How does a small protein cover a patch of leucines, valines and aromatic rings while also accommodating the charged and polar groups scattered among them? Nonpolar surface gains from being hidden from water, but a polar group that loses its water needs a new partner. That is the problem posed by our target, a SpoIIAA-like protein from Pseudomonadota, to a 75-residue minibinder. Every structure and every change in binding here is computed, not measured.

The target's sequence is: MSVRFTIDHAARFVHAVAEGVCTLKDLEDYLDQIVVQGAMPYRKLWDCSQAKYQYTDADVMEVGARVSVYANMDPRGPIAIVATSPSTIEASLRFANLGGAKRPVKVFSTEAEARRWLFSQPEN

The starting binder's sequence is: HVSEELEEELEREVNEKFEVLDAVIENPDSTDRDFLRALAPFNKAVAKAQRISGYKMPKEMLDKVFWALPFFLLG

Backbone model:
Amino acid sequence: MSVRFTIDHAARFVHAVAEGVCTLKDLEDYLDQIVVQGAMPYRKLWDCSQAKYQYTDADVMEVGARVSVYANMDPRGPIAIVATSPSTIEASLRFANLGGAKRPVKVFSTEAEARRWLFSQPEN
Amino acid sequence: HVSEELEEELEREVNEKFEVLDAVIENPDSTDRDFLRALAPFNKAVAKAQRISGYKMPKEMLDKVFWALPFFLLG
């Protein structure tokens, strides 16, 4: 609900917008659709500029019980993140700095810059 | 009523599994499989502690784990 997205299969591109209170369930539902539609290798524009992440112990555990489904998701396409508040910038930079996945991730303050960088990246 | 000894044992197990998970989160060479392998025992320990003793994750622990999950959830 708080994550709206479109998947353009012809362009191999995902545009996702998180608005309002964004929970782990919302992110999980989004990822399930990315997996079902075969969009893991697509370029992804993630706009969290209007989002607030909210989570509890129970939320983290519920997602954790289901993360094994993600084990088959290599390769992953590049992600450009649009973030404008200090909290979303900090969250996005932590995401960008996480080791273990070898794909381009970059944070931008505008959608235009994010799109320009994203489409300059090689496809997977 | 849960004994203090049992409560401490449950928390110790959570902390032990968290240290493994935290090391994987902080290691730039960790794979998705490394993360999933560390996450499952951590979640199991937390679920057990919550069910038996009403355990609550410290905020710093909860935040650390939460910020690692969007890496997998953004696709």

Each round makes mutations in the template, the best binder so far. At the outset, the binder's second and third helices make most of the contacts.

For predicted binding, is D63I+F71M an upgrade or a downgrade? A downgrade. In the template's third helix, D63 hydrogen-bonds to target Y55, and F71 rests against target R76, F95 and L98. The variant gives up a carboxylate and a ring, but it cannot be placed reliably, so we cannot say which loss matters.

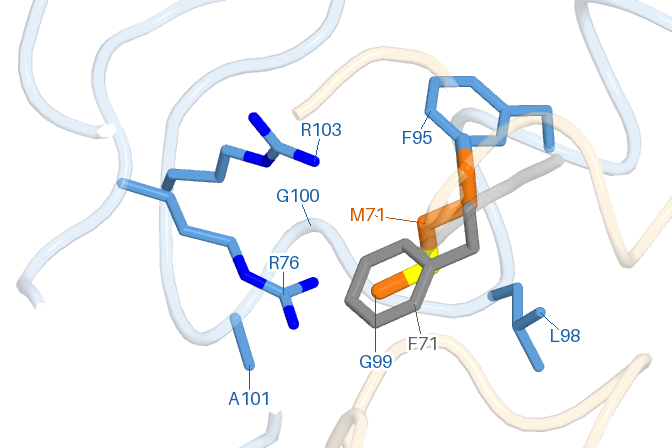
F71M near target R76, F95, L98 and R103, with the old side chain gray, the new one orange and target residues blue. Dashes in these pictures mark polar contacts in a single prediction; the discussion ignores those that don't recur across predictions.

Would S30L+D32R change predicted binding? No, essentially not. Binder D32 pairs with target R76 but sits near the like-charged D74. Arginine reverses that arrangement, pairing with target D74 and crowding R76, while also engaging A71. The binder's new loop leucine only grazes target G100. One attraction and one repulsion remain, which may explain the tie.

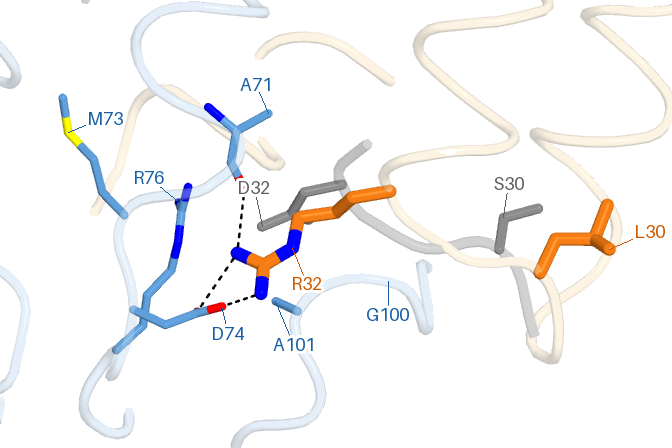
D32R and S30L near target A71, D74, R76 and G100.

Should P28Q+T31H+F71Y bind better or worse than the template? Neither; the prediction is about the same. The binder's loop gains a hydrogen bond from H31 to target K102, and Q28 brushes target N97. Binder Y71, however, leaves target F95 and L98 and scarcely reaches R76. Gains may be offsetting losses.

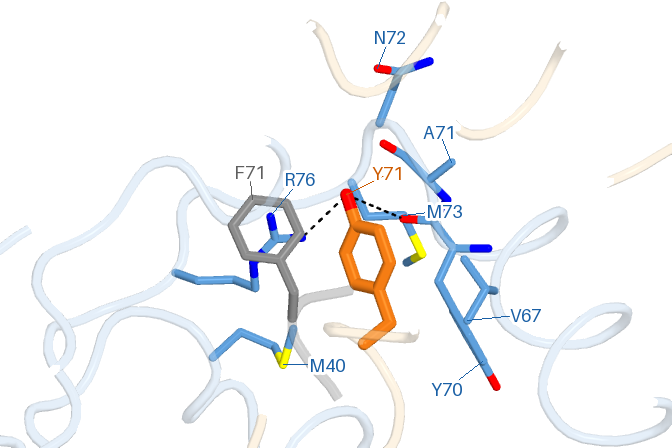
F71Y near target Y70, M73 and R76, with the old binder overlaid on the new pose.

Does E19D+A47K make for a weaker binder? No, predicted binding is unchanged. Binder position 19 has no lasting contact with either acid. On the second helix, lysine lies against target M61, which alanine hardly reached, to no evident benefit.

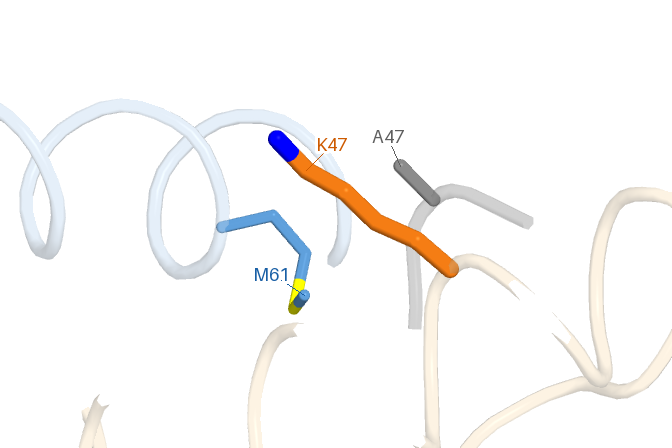
A47K beside target M61.

Suppose a colleague expects M57E+D63N to bind more poorly. Does the prediction agree? Yes, it does. Binder M57, in a loop, lies against target D57 and hydrogen-bonds to it through the backbone. Glutamate could bring two negative charges together, while asparagine alters the binder's partner for target Y55. With no trustworthy pose, repulsion remains a guess.

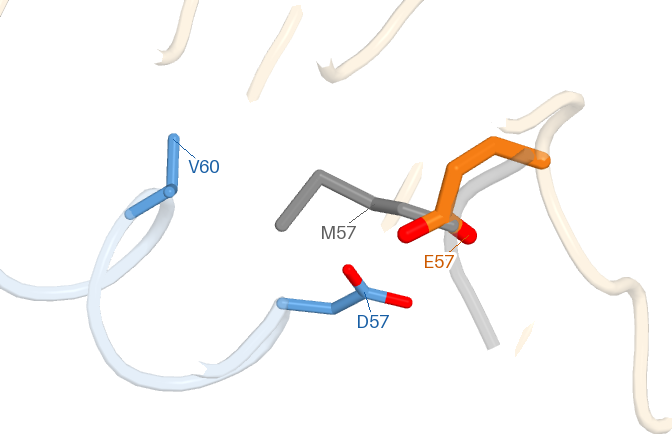
M57E near target D57 and V60.

Is I25L+P28S+F66Y a predicted step up or down? Neither; a sideways move. Binder positions 25 and 28 contribute little contact before or after. Binder F66 nestles among target L24, Y53, Y55 and V60, whereas the more polar tyrosine meets V60 and M61. The pose shifts, bringing binder P70 against target L24 and Y55, which perhaps compensates.

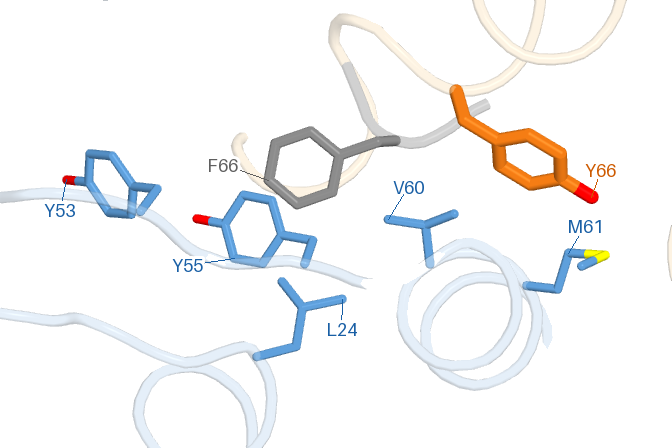
F66Y among target L24, Y53, Y55, V60 and M61.

Would E19R+E26D bind any differently in the model? No, much the same. Neither of these first-helix glutamates holds a steady contact in the template. The variant's placement is uncertain, so read little into the tie. We still have our starting template.

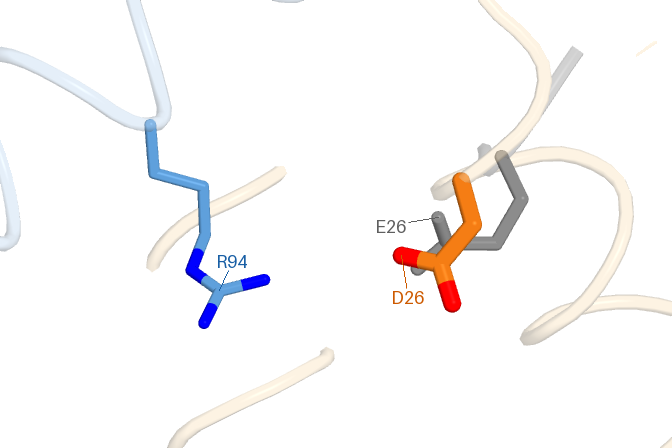
E26D near target R94.

Is R33N+L36V predicted to bind better or worse? Better, and it becomes the template. On the second helix, R33 had no lasting partner, but the short amide of N33 hydrogen-bonds to target N72. Valine keeps leucine's contact with target V67 and adds S68. Binder F35 also settles against target V67. A closer fit of this helix is plausible, though neither mutation can claim the credit alone.

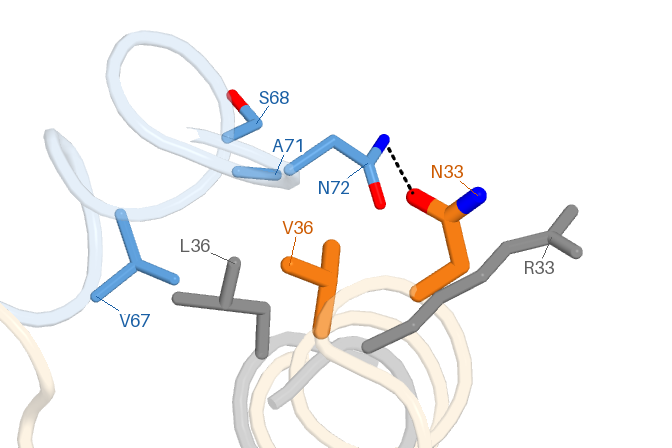
L36V and R33N near target V67, S68, A71 and N72.

Does V36I+D63F weaken predicted binding? Yes, it does. Isoleucine adds a carbon where the binder meets target V67 and S68. Phenylalanine replaces an aspartate that bonds to target Y55 and now touches R94. Crowding is conceivable, but no dependable pose emerges to show it.

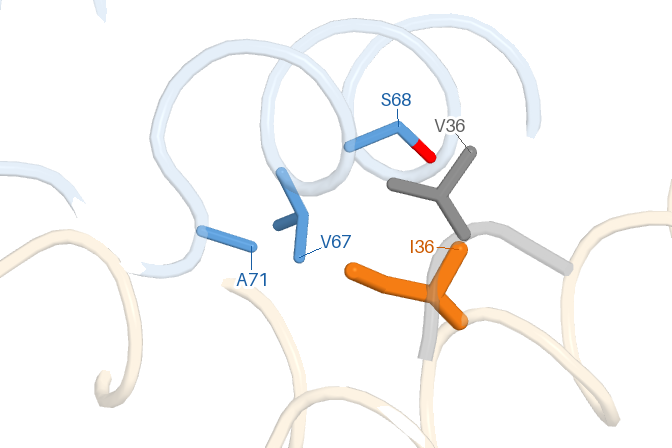
V36I near target V67, S68 and A71.

If someone tells you L62R+P70F binds more poorly, does the model bear them out? No, it predicts far stronger binding, and this is our new template. Binder L62 lay against target Y55, T56 and V60. Arginine keeps the first two contacts, as its long hydrocarbon stem allows, and forms a salt bridge with target D57. Binder P70 had no steady partner, whereas F70 presses against target L27 and Y53. Removing proline may also steady the third helix. Any of these effects could contribute, since the mutations arrive together.

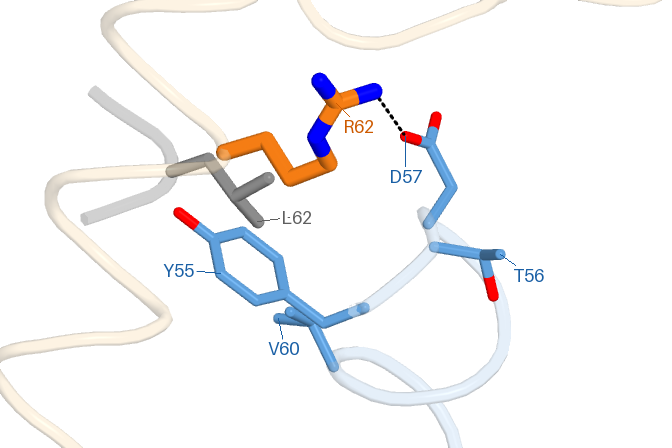
L62R near target Y55, T56, D57 and V60.

Upgrade or downgrade: what is predicted for N33W+W67D? A downgrade. Binder W33 touches target A71 and N72 but loses asparagine's hydrogen bonds to N72. Binder W67 spanned target Y53, A91 and F95, and aspartate retains only F95. Both mutations look like chemical mismatches: a ring where an amide bonded, and a charge beside nonpolar surface.

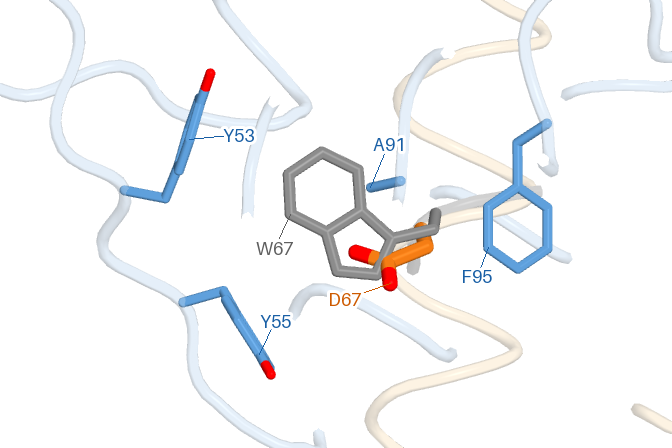
W67D near target Y53, Y55, A91 and F95.

Would F35L+F71L alter predicted binding? Yes, it becomes far weaker. Binder F35 only skimmed target V67, and leucine loses even that. By now binder F71 has settled among target I81, A91, S92, F95 and A96. Leucine keeps just F95, with a backbone hydrogen bond to target R103. In this pose, the pocket seems to need more than a leucine can fill.

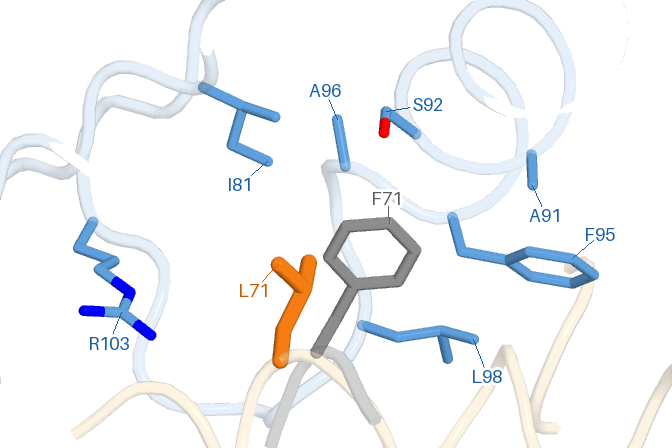
F71L among target I81, A91, S92, F95 and A96.

Should E26L+L69V+L73A bind better or worse than the template? Far worse, by prediction. Binder position 26 loses a faint contact with target R94, while V69 keeps target L24 and adds V63 and G64. The conspicuous loss is binder L73, which fitted among target L24, L27, L31 and Y70. Alanine hardly reaches the surrounding side chains and probably leaves a cavity.

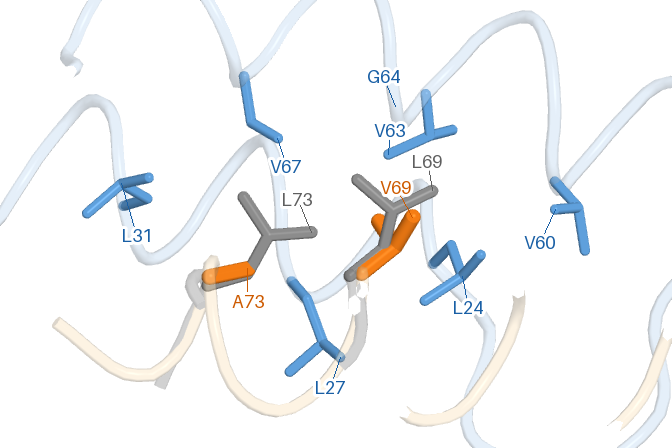
L73A and L69V near target L24, L27, L31, V63 and G64.

Does A47M+D63A weaken the binder? No, predicted binding holds steady. Methionine, like the alanine before it, only brushes target M61. Binder A63 gives up the hydrogen bond to target Y55, while binder Q50 gains one to target D57. So the bond to Y55 appears dispensable here, and we should hesitate to blame its loss for the earlier setbacks involving binder position 63.

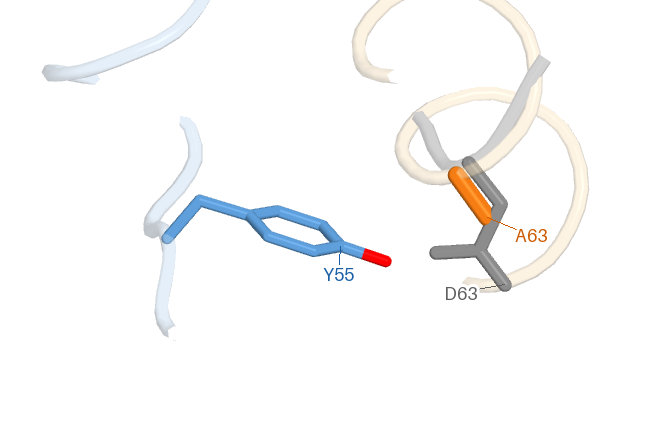
D63A beside target Y55.

A colleague suspects that V24R+L39I+L73R binds more poorly. Does the calculation agree? Yes, and by a wide margin. Binder position 24 stays out of contact, and I39 keeps target V67 while adding G64. Binder R73 forms salt bridges with target E28 and D32 and a hydrogen bond with Y70, but abandons L24 and L27. The new polar bonds apparently cannot repay the lost nonpolar packing.

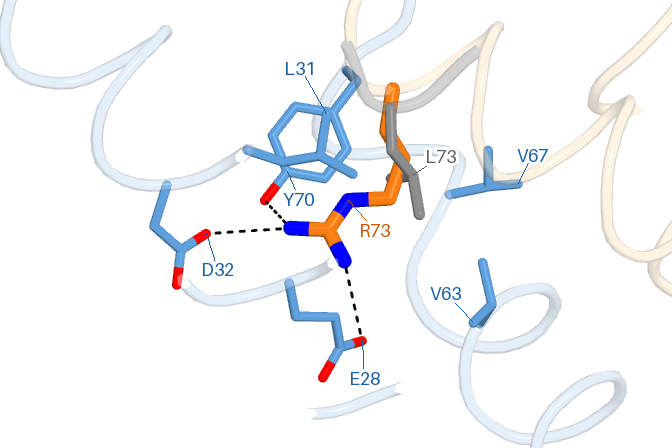
L73R near target E28, L31, D32 and Y70, with the old binder overlaid on the new pose.

Is S30R+L74N an upgrade or a downgrade in the model? A large downgrade. The binder's loop arginine gains a hydrogen bond to the backbone of target L98. But binder L74 lay against target L27, W46, I79 and I81, with backbone hydrogen bonds to Y30 and W46. Asparagine trades all that for a backbone bond to target R103, probably because an amide suits so oily a pocket poorly.

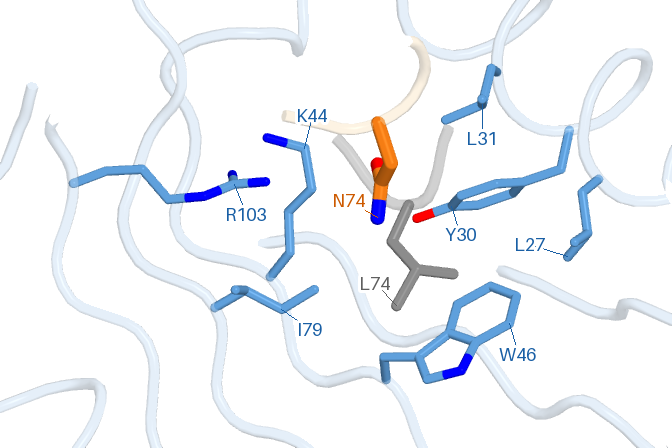
L74N near target L27, Y30, W46, I79 and R103.

Would E4K+V36L+N43V change predicted binding? Yes, it becomes stronger, and we adopt the variant. Binder position 4 has no steady contact either way. Leucine returns to binder position 36, now reaching target A71 as well as V67 and S68. Binder V43 gives up asparagine's hydrogen bond to the backbone of target M61, but covers M61, G64 and A65. Broader nonpolar contact along the second helix is a reasonable explanation. Leucine's return also suggests that valine was not essential to the earlier gain.

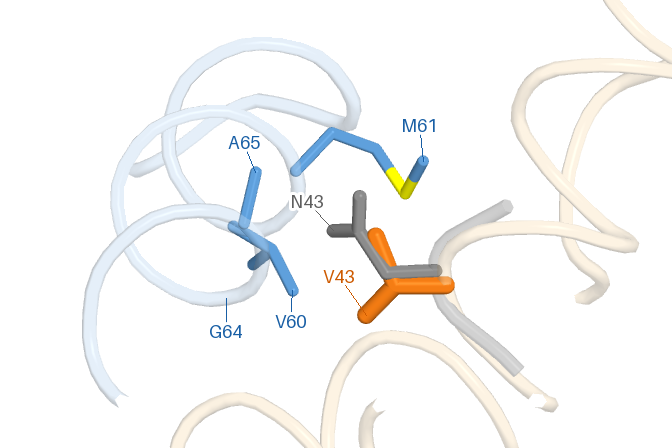
N43V near target V60, M61, G64 and A65.

That variant is the best overall, with a confidently modelled interface and far stronger predicted binding than the start. It carries E4K+R33N+N43V+L62R+P70F.

Its sequence is: HVSKELEEELEREVNEKFEVLDAVIENPDSTDNDFLRALAPFVKAVAKAQRISGYKMPKEMRDKVFWALFFFLLG

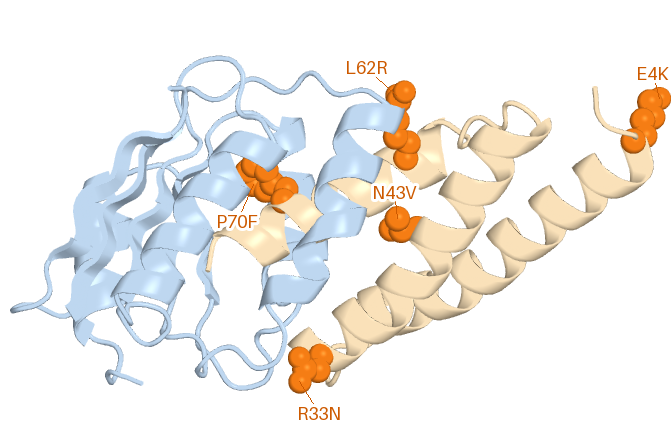
The final complex, with the target pale blue, the binder pale orange and side chains that differ from the start as orange spheres.

What, then, does this target want? The predictions favor a strongly hydrophobic third helix on the binder: aromatic rings at 66, 67, 70 and 71, and leucines at 73 and 74, filling the surface around target L24, L27, W46, Y53 and F95. They favor aliphatic side chains at binder 36 and 43, against the target helix running from M61 to A71. Polar groups fit where partners await, with binder R62 at target D57 and binder N33 at target N72. Binder positions 19 and 47 look permissive, and 63 tolerates alanine.

Because every variant combines mutations, the warnings are inferences too. The predictions disfavor shrinking binder 71 or 73, and putting charged or polar side chains at 67, 73 or 74, even when new salt bridges or hydrogen bonds appear.